Sequential edits to an antibody Fv against an Oscillospiraceae topoisomerase

Target, a topoisomerase from Oscillospiraceae (possibly a single domain): MIDRRYNSGEQFVMYSKEEIEAARNTDMVRFLEQHEGFSFKSSDGWLICNEHDSLKINPDRYTWHWYSRNLFGKGAIDWLCKVNGYGFKDAVARLIMRGGEGI

Starting Fv (chains H: and L:, each numbered sequentially; target residues unprefixed): VH: QVQLVQSGAEVKKPGASVKVSCKASGYFAVGLDFHWVRQAPGQGLEWMGYINPGRGKIKYNEKFKGKATMTSDTSASTAYMELSSLRSDDTAVYYCARESLYEYGMAYWGQGTTVTVSS VL: DIVMTQSPSTLSASVGDRVTITCKASQSILNFVAWYQQKPGKAPKLLISDATNLQSGVPSRFSGSGSGTEFTLTISSLQPDDFATYFCQQDAITPLTFGQGTKLEIK

Backbone model:
Amino acid sequence: MIDRRYNSGEQFVMYSKEEIEAARNTDMVRFLEQHEGFSFKSSDGWLICNEHDSLKINPDRYTWHWYSRNLFGKGAIDWLCKVNGYGFKDAVARLIMRGGEGI
Amino acid sequence: QVQLVQSGAEVKKPGASVKVSCKASGYFAVGLDFHWVRQAPGQGLEWMGYINPGRGKIKYNEKFKGKATMTSDTSASTAYMELSSLRSDDTAVYYCARESLYEYGMAYWGQGTTVTVSS
Amino acid sequence: DIVMTQSPSTLSASVGDRVTITCKASQSILNFVAWYQQKPGKAPKLLISDATNLQSGVPSRFSGSGSGTEFTLTISSLQPDDFATYFCQQDAITPLTFGQGTKLEIK
Repeated sequence: MIDRRYNSGEQFVMYSKEEIEAARNTDMVRFLEQHEGFSFKSSDGWLICNEHDSLKINPDRYTWHWYSRNLFGKGAIDWLCKVNGYGFKDAVARLIMRGGEGI
Repeated sequence: QVQLVQSGAEVKKPGASVKVSCKASGYFAVGLDFHWVRQAPGQGLEWMGYINPGRGKIKYNEKFKGKATMTSDTSASTAYMELSSLRSDDTAVYYCARESLYEYGMAYWGQGTTVTVSS
Repeated sequence: DIVMTQSPSTLSASVGDRVTITCKASQSILNFVAWYQQKPGKAPKLLISDATNLQSGVPSRFSGSGSGTEFTLTISSLQPDDFATYFCQQDAITPLTFGQGTKLEIK
């Protein structure tokens, strides 16, 4: 059950394998629509953000690159950490929230 | 820790079909992508697609659309790939592979299933 | 489709040598590259993810570098267990694609 992020030993938050899996399984596009208010259009296998035309997402693997900010990553956990400044613990918590608005 | 155990070798005639199974021992992660990769004799690795049971998502390499059908049975901790209308150039080892929970990349591989198609 | 081109196709080396294998992508894939080792009759083994992240249980003599279109796998001091075929693989966009492989042979 108990896992922590390999690249950070600074925060002890114990999540089950199922909780980590749920956070990683986040629908990245829906998450960005809800969390950031973004909308997307398709172009040549990528999704391009209408609000920020330098933000591209691969909808199949959720790899993303925000060219103007020189940020990139995989999935919603990376987004919360790199774009929104969350720690890993708080990013996972945000993604597995038990509200009607959580994932 | 996680083992992927595939069904045994198959010998088929052209035109037949085959269904390869990939059973996860231990944690079956429905929220991670399960990939299928083939390797023809003496050849490199070729990605066929993935299934993500938790997202209800299947992505095929276009080369294998119509040839391969990927499914899963969460209660049996098993992913499946069916190949239809087999031809001799479908002869290959077929691998299933899965990511780990913590790192990207295909961290866990099945032992491979050899499918031989001969007339 | 993104073409991953490895060089060399075959590399002969001795135990103790430093070995470098190169993988070039047909377009920028940022750092979304994995490296695998495969021995005859066996499934591939993941060595490195995201260009530089060494997998648990992989010896520290293996390292990866690069970004954009050029990536390298380095073995700092070759061991007998390292003679195998190595593949790079991009994970930037589907279809996921592998390089053609580099066979590392004993000299």

All structures and binding outcomes below were computed, not measured.

1. With L:D91E, predicted affinity fell sharply, and the starting design remained the running best. L:Asp91, in CDR-L3, had formed salt bridges with Arg61 and Lys74, whereas the variant could not be placed reliably on the target. Since the charge was unchanged, the longer side chain probably fitted this site poorly.

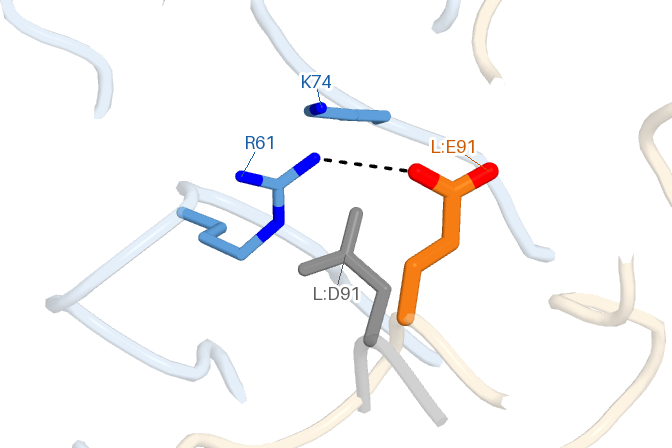
L:D91E with Arg61 and Lys74, showing the old side chain in gray, the new in orange and target residues in blue. Here and below, any dashes link polar atoms that lie close in one sampled model; some don't hold up in repeat predictions, and the text doesn't count them.

2. Once L:N31Y and L:L96D were introduced, the Fv was predicted to bind far more loosely, and both were discarded. L:Asn31 had rested against Phe72 and L:Leu96 had grazed Arg61. No dependable complex emerged, so the effects of added bulk in CDR-L1 and added charge in CDR-L3 remained unresolved.

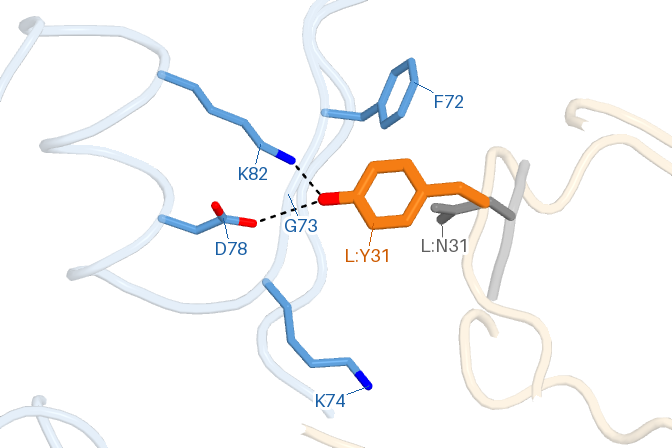
L:N31Y with Phe72, Gly73 and Lys74.

3. Modelled binding after H:V30I and H:Y50R deteriorated greatly, and neither was kept. The H:Val30 backbone had hydrogen-bonded to Glu21, while H:Tyr50, in CDR-H2, had bonded to the Asp60 backbone and lain against Arg61. The variant's placement was uncertain. Repulsion between the new arginine and Arg61 was plausible, although that edit was not tested alone.

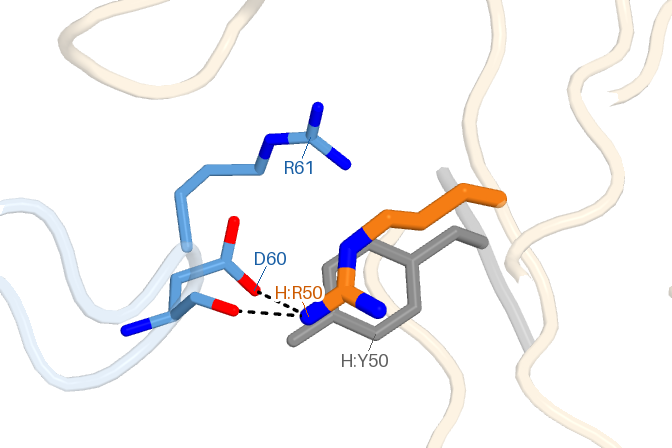
H:Y50R with Asp60 and Arg61.

4. When the Fv carried L:L96F, its predicted affinity fell steeply, and the edit was dropped. L:Leu96 had made only marginal contact with Arg61, and the variant gave no reliable binding geometry. The ring may have crowded neighbouring loops, but the contacts did not establish this.

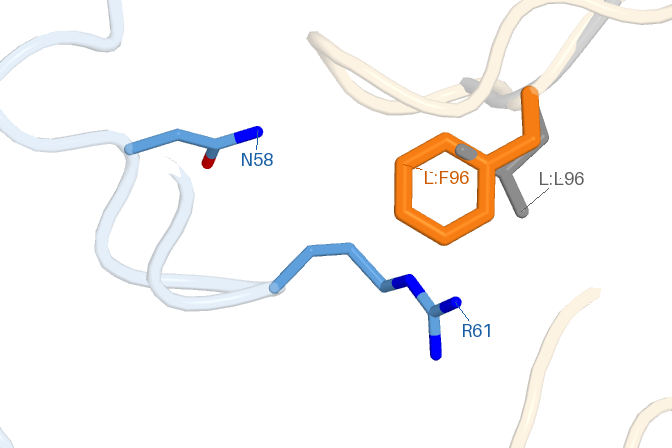
L:L96F laid onto the earlier design's pose, with Asn58 and Arg61.

5. Once H:V30P and H:G54A were made, the Fv was predicted to bind far more tightly and became the running best. H:Pro30 lost valine's backbone hydrogen bond to Glu21 and only brushed that residue, while H:Ala54, like the glycine, scarcely reached Asn25. These contacts did not explain the gain. Both edits restrict backbone freedom, so either may have steadied its loop, CDR-H1 or CDR-H2.

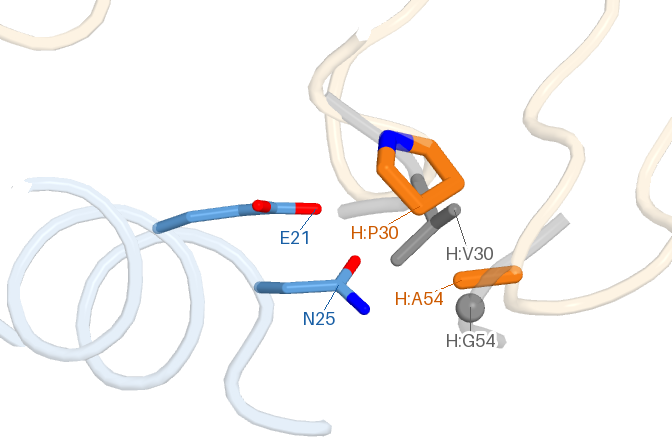
H:V30P and H:G54A with Glu21 and Asn25.

6. Computed binding after H:L32N deteriorated greatly, so leucine was retained. H:Leu32, in CDR-H1, had packed against Arg24, whereas asparagine only skimmed Glu21 and Arg24. Packing of H:Leu101 with Glu21 and of L:Asp91 with Lys74 also disappeared. A nonpolar side chain here apparently supported both Arg24 and the surrounding fit.

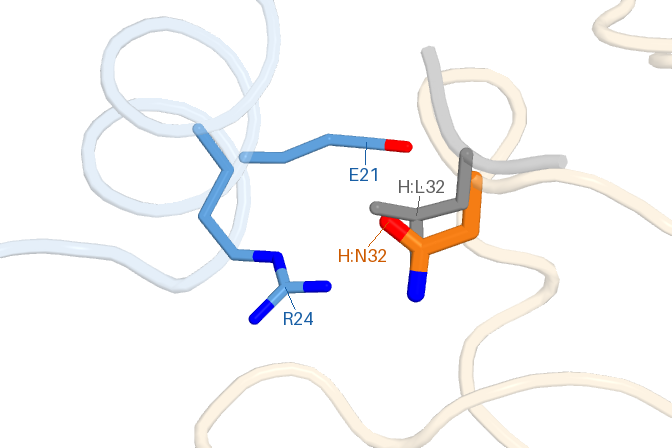
H:L32N with Glu21 and Arg24.

7. With L:I93E, predicted affinity rose, and the edit was carried forward. Glutamate preserved this CDR-L3 position's packing against Trp46 and added a hydrogen bond, for which the indole NH is a natural donor. L:Thr94 and L:Leu96 gained packing with Arg61, while H:His35 and H:Tyr50 lost their contacts with it and L:Asp91 stopped packing against Lys74. The new bond may therefore have been only part of the cause.

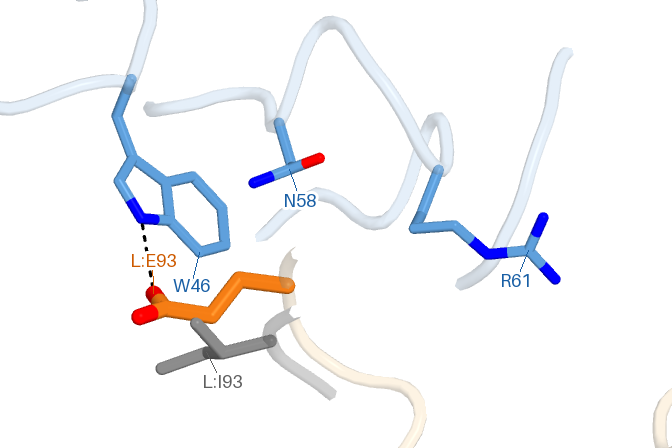
L:I93E with Trp46, Asn58 and Arg61.

8. Once H:R55K and H:S100N were introduced, the Fv was predicted to bind about as before, and the running best stood. H:Arg55 had packed and hydrogen-bonded with Asn25 and Tyr62; lysine engaged only Asn25. H:Asn100 kept serine's backbone bond to Arg24. Elsewhere, H:Tyr27 gained a bond to the Glu18 backbone and H:Glu103 lost its backbone bond to Arg24, so small changes may have cancelled.

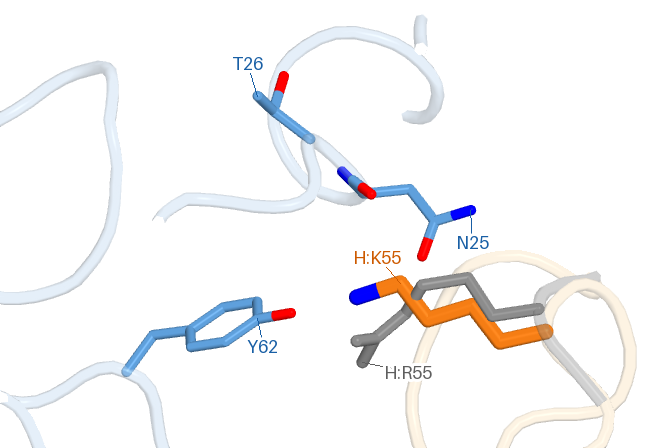
H:R55K with Asn25, Thr26 and Tyr62.

9. Modelled binding after L:A92Y improved, giving a new running best. Alanine had offered only a backbone hydrogen bond to Thr63. Tyrosine kept it, packed against Trp46 and Thr63, and hydrogen-bonded to Lys56, suggesting that a ring with a polar tip suited this patch. H:His35 and H:Tyr50 also recovered their Arg61 contacts as L:Thr94 and L:Leu96 gave theirs up.

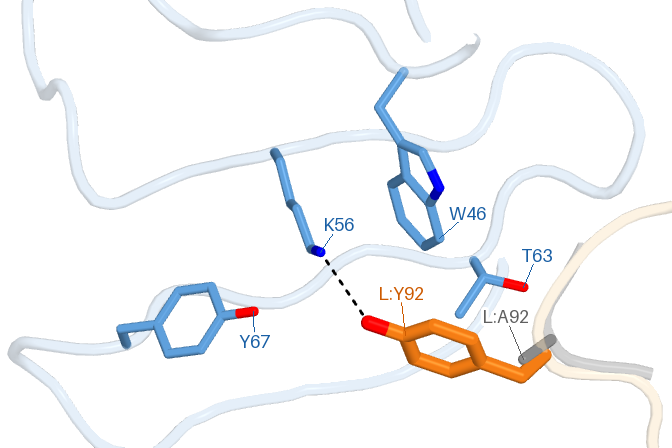
L:A92Y with Trp46, Lys56, Thr63 and Tyr67.

10. When the Fv carried H:L101M, its predicted affinity held steady, and the edit was not kept. H:Leu101, in CDR-H3, had lain against Lys17 and Glu21. Methionine lost the Glu21 packing but retained the Lys17 contact and the backbone bond to Arg24, which seemed sufficient.

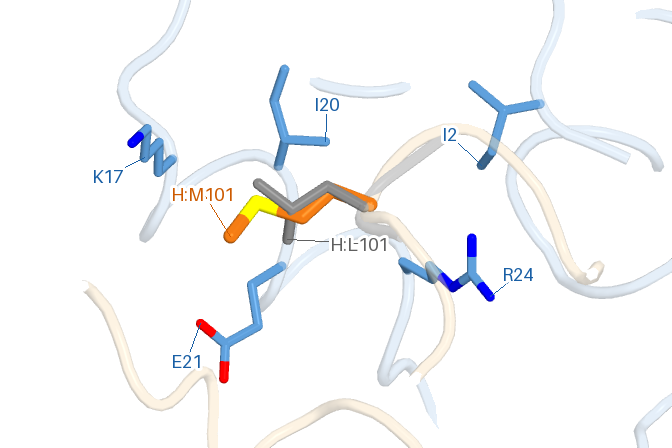
H:L101M with Lys17, Ile20, Glu21 and Arg24.

11. Once H:G105A and L:E93I were made, the Fv was expected to bind much as before, and neither was retained. Neither H:Gly105 nor its replacement contacted the target consistently. The restored L:Ile93 packed against Trp46 without a hydrogen bond, while H:Tyr104 gained one to the Lys74 backbone. Either H:G105A offset the reversion, or glutamate mattered less with L:Tyr92 present.

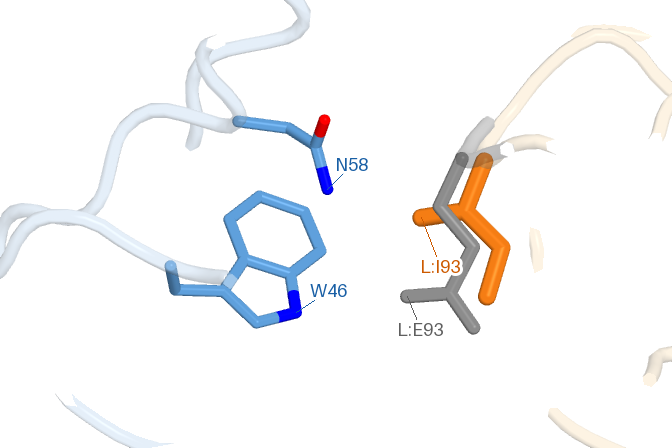
L:E93I with Trp46 and Asn58.

12. Computed binding after H:G31Y and L:N31M deteriorated, and both were rejected. H:Tyr31 kept glycine's backbone bond to Glu21 and added packing with Glu21 and Asn25; L:Met31 lay against Phe72 as asparagine had. However, H:His35 lost its bond to Arg61 and H:Tyr50 its packing with Asp60. Replacing glycine may have strained CDR-H1, but neither edit was isolated.

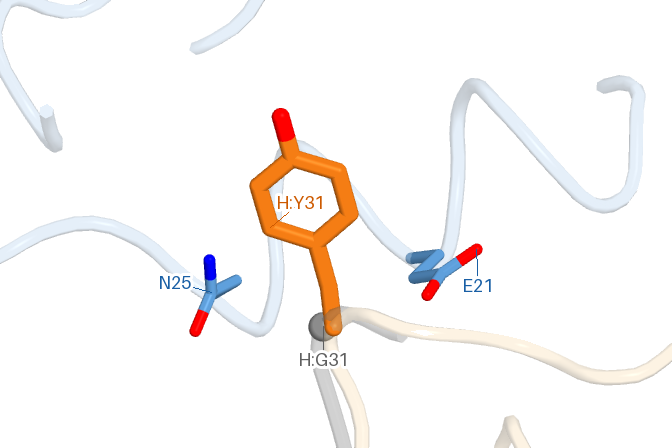
H:G31Y with Glu21 and Asn25.

13. With L:D91R and L:Y92N, predicted affinity fell sharply, leaving the running best unchanged. L:Arg91 put a positive charge beside Arg61 and Lys74, where aspartate had formed salt bridges. L:Asn92 made backbone bonds to Asn58 and Thr63 but lacked tyrosine's packing and its bond to Lys56. Repulsion was a likely cause, possibly compounded by loss of the ring.

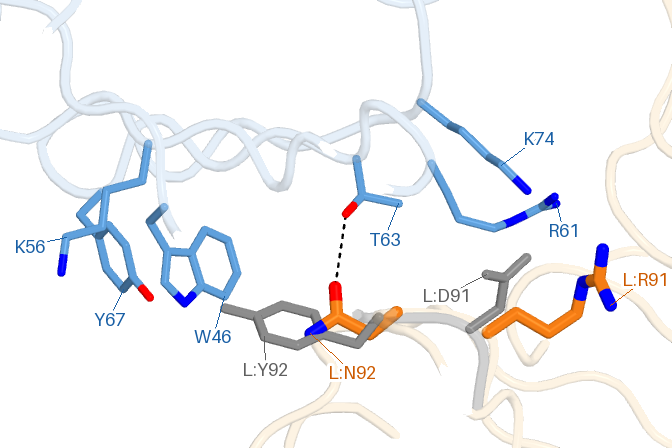
L:D91R and L:Y92N with Trp46, Lys56, Arg61, Thr63 and Lys74.

14. Once H:L101V was introduced, the Fv was predicted to bind about as well, and leucine stayed. Valine exchanged packing with Lys17 for Ile20, keeping the Glu21 contact and the backbone bond to Arg24. Together with trial 10, this suggested tolerance for nonpolar side chains of different shapes.

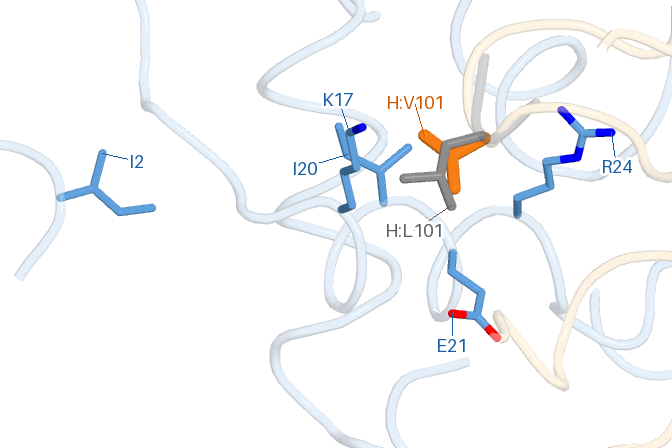
H:L101V with Lys17, Ile20, Glu21 and Arg24.

15. Modelled binding after H:K57M remained comparable, and the edit was not carried forward. The salt bridge from H:Lys57, in CDR-H2, to Asp60 gave way to methionine packing against the same residue. The charge may have been dispensable because H:Lys59 also paired with Asp60.

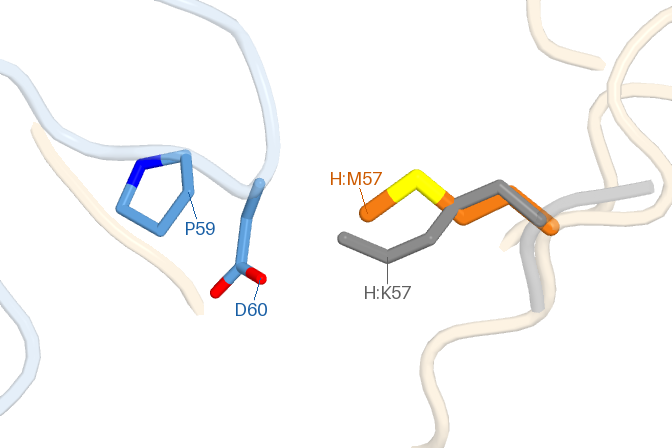
H:K57M with Pro59 and Asp60.

16. When the Fv carried H:A29K and L:Y92F, its predicted affinity fell, and both were dropped. H:Lys29 formed a salt bridge with Glu21, which alanine had hardly reached, but H:Tyr27 lost its hydrogen bond and packing there. L:Phe92 still lay against Trp46 but lost the Lys56 bond and Thr63 packing. Competition for Glu21, removal of the hydroxyl, or both could have been responsible.

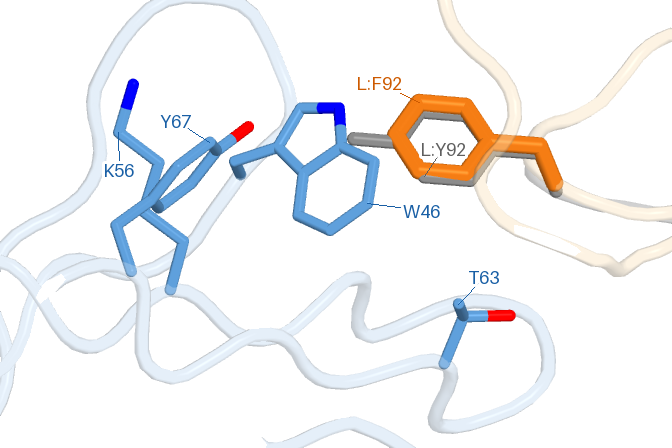
L:Y92F with Trp46, Lys56, Thr63 and Tyr67.

17. Once H:D33N was made, the Fv was predicted to bind roughly as before, and aspartate was retained. The neutral amide gave up this CDR-H1 position's salt bridge with Arg61 and made only glancing contact. H:His35 and H:Tyr50 also lost contacts with Arg61, while L:Thr94 and L:Leu96 gained them. H:Glu99 and L:Asp91 probably supplied enough countercharge.

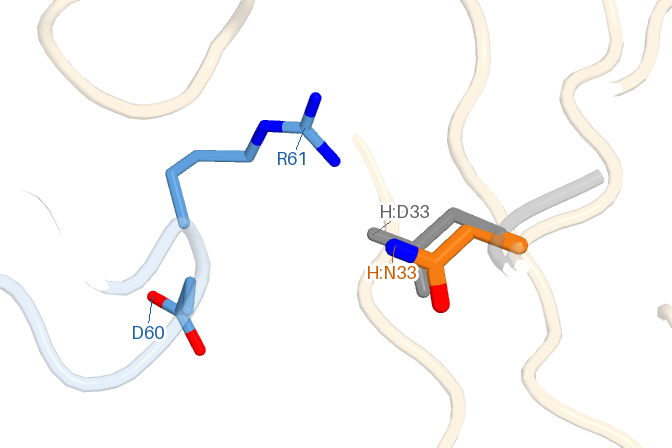
H:D33N with Asp60 and Arg61.

18. Computed binding after H:S100D remained comparable, and the running best stood. Aspartate, like serine and the asparagine of trial 8, bonded to Arg24 through its backbone, which probably explained why the side chain mattered little at this CDR-H3 position.

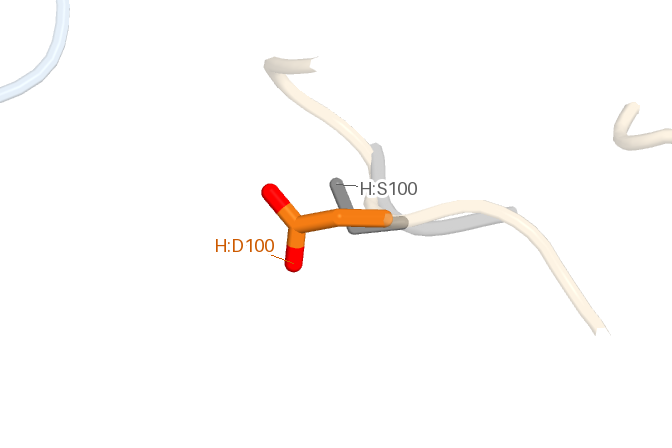
H:S100D, with no target residue close enough to be drawn.

The overall best was the design from trial 9, carrying H:V30P, H:G54A, L:A92Y and L:I93E. Its predicted binding was far better than that of the starting Fv, and its interface was modelled with confidence.

Final Fv: VH: QVQLVQSGAEVKKPGASVKVSCKASGYFAPGLDFHWVRQAPGQGLEWMGYINPARGKIKYNEKFKGKATMTSDTSASTAYMELSSLRSDDTAVYYCARESLYEYGMAYWGQGTTVTVSS VL: DIVMTQSPSTLSASVGDRVTITCKASQSILNFVAWYQQKPGKAPKLLISDATNLQSGVPSRFSGSGSGTEFTLTISSLQPDDFATYFCQQDYETPLTFGQGTKLEIK

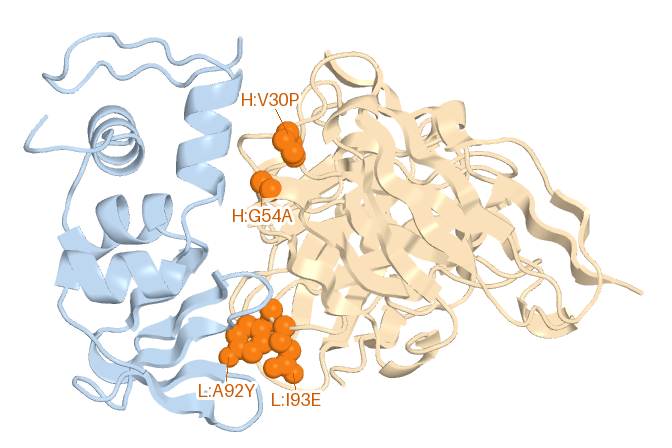
The final complex, with the target in pale blue, the binder in pale orange and side chains that differ from the start as orange spheres.

The predictions favored a short acidic side chain, L:Asp91, between Arg61 and Lys74, a nonpolar H:Leu32 against Arg24, and a hydroxyl-bearing ring, L:Tyr92, reaching Trp46, Lys56 and Thr63. They also favored H:Pro30 and H:Ala54, tested only as a pair, and less certainly a hydrogen-bond acceptor, L:Glu93, beside Trp46. Aromatic packing by H:Tyr27, H:Tyr104 and L:Phe32 and the salt bridges of H:Glu99 also lined the modelled interface but were never varied. H:Asp33, H:Arg55, H:Lys57, H:Ser100 and H:Leu101 accepted the replacements tried, without gain.

The predictions disfavored lengthening L:Asp91, placing a polar amide at H:Leu32 and enlarging L:Leu96 to a ring. Paired edits argued more tentatively against positive charge near Arg61 and Lys74, a lysine competing for Glu21, an acid in place of L:Leu96, and added bulk at H:Gly31 or L:Asn31.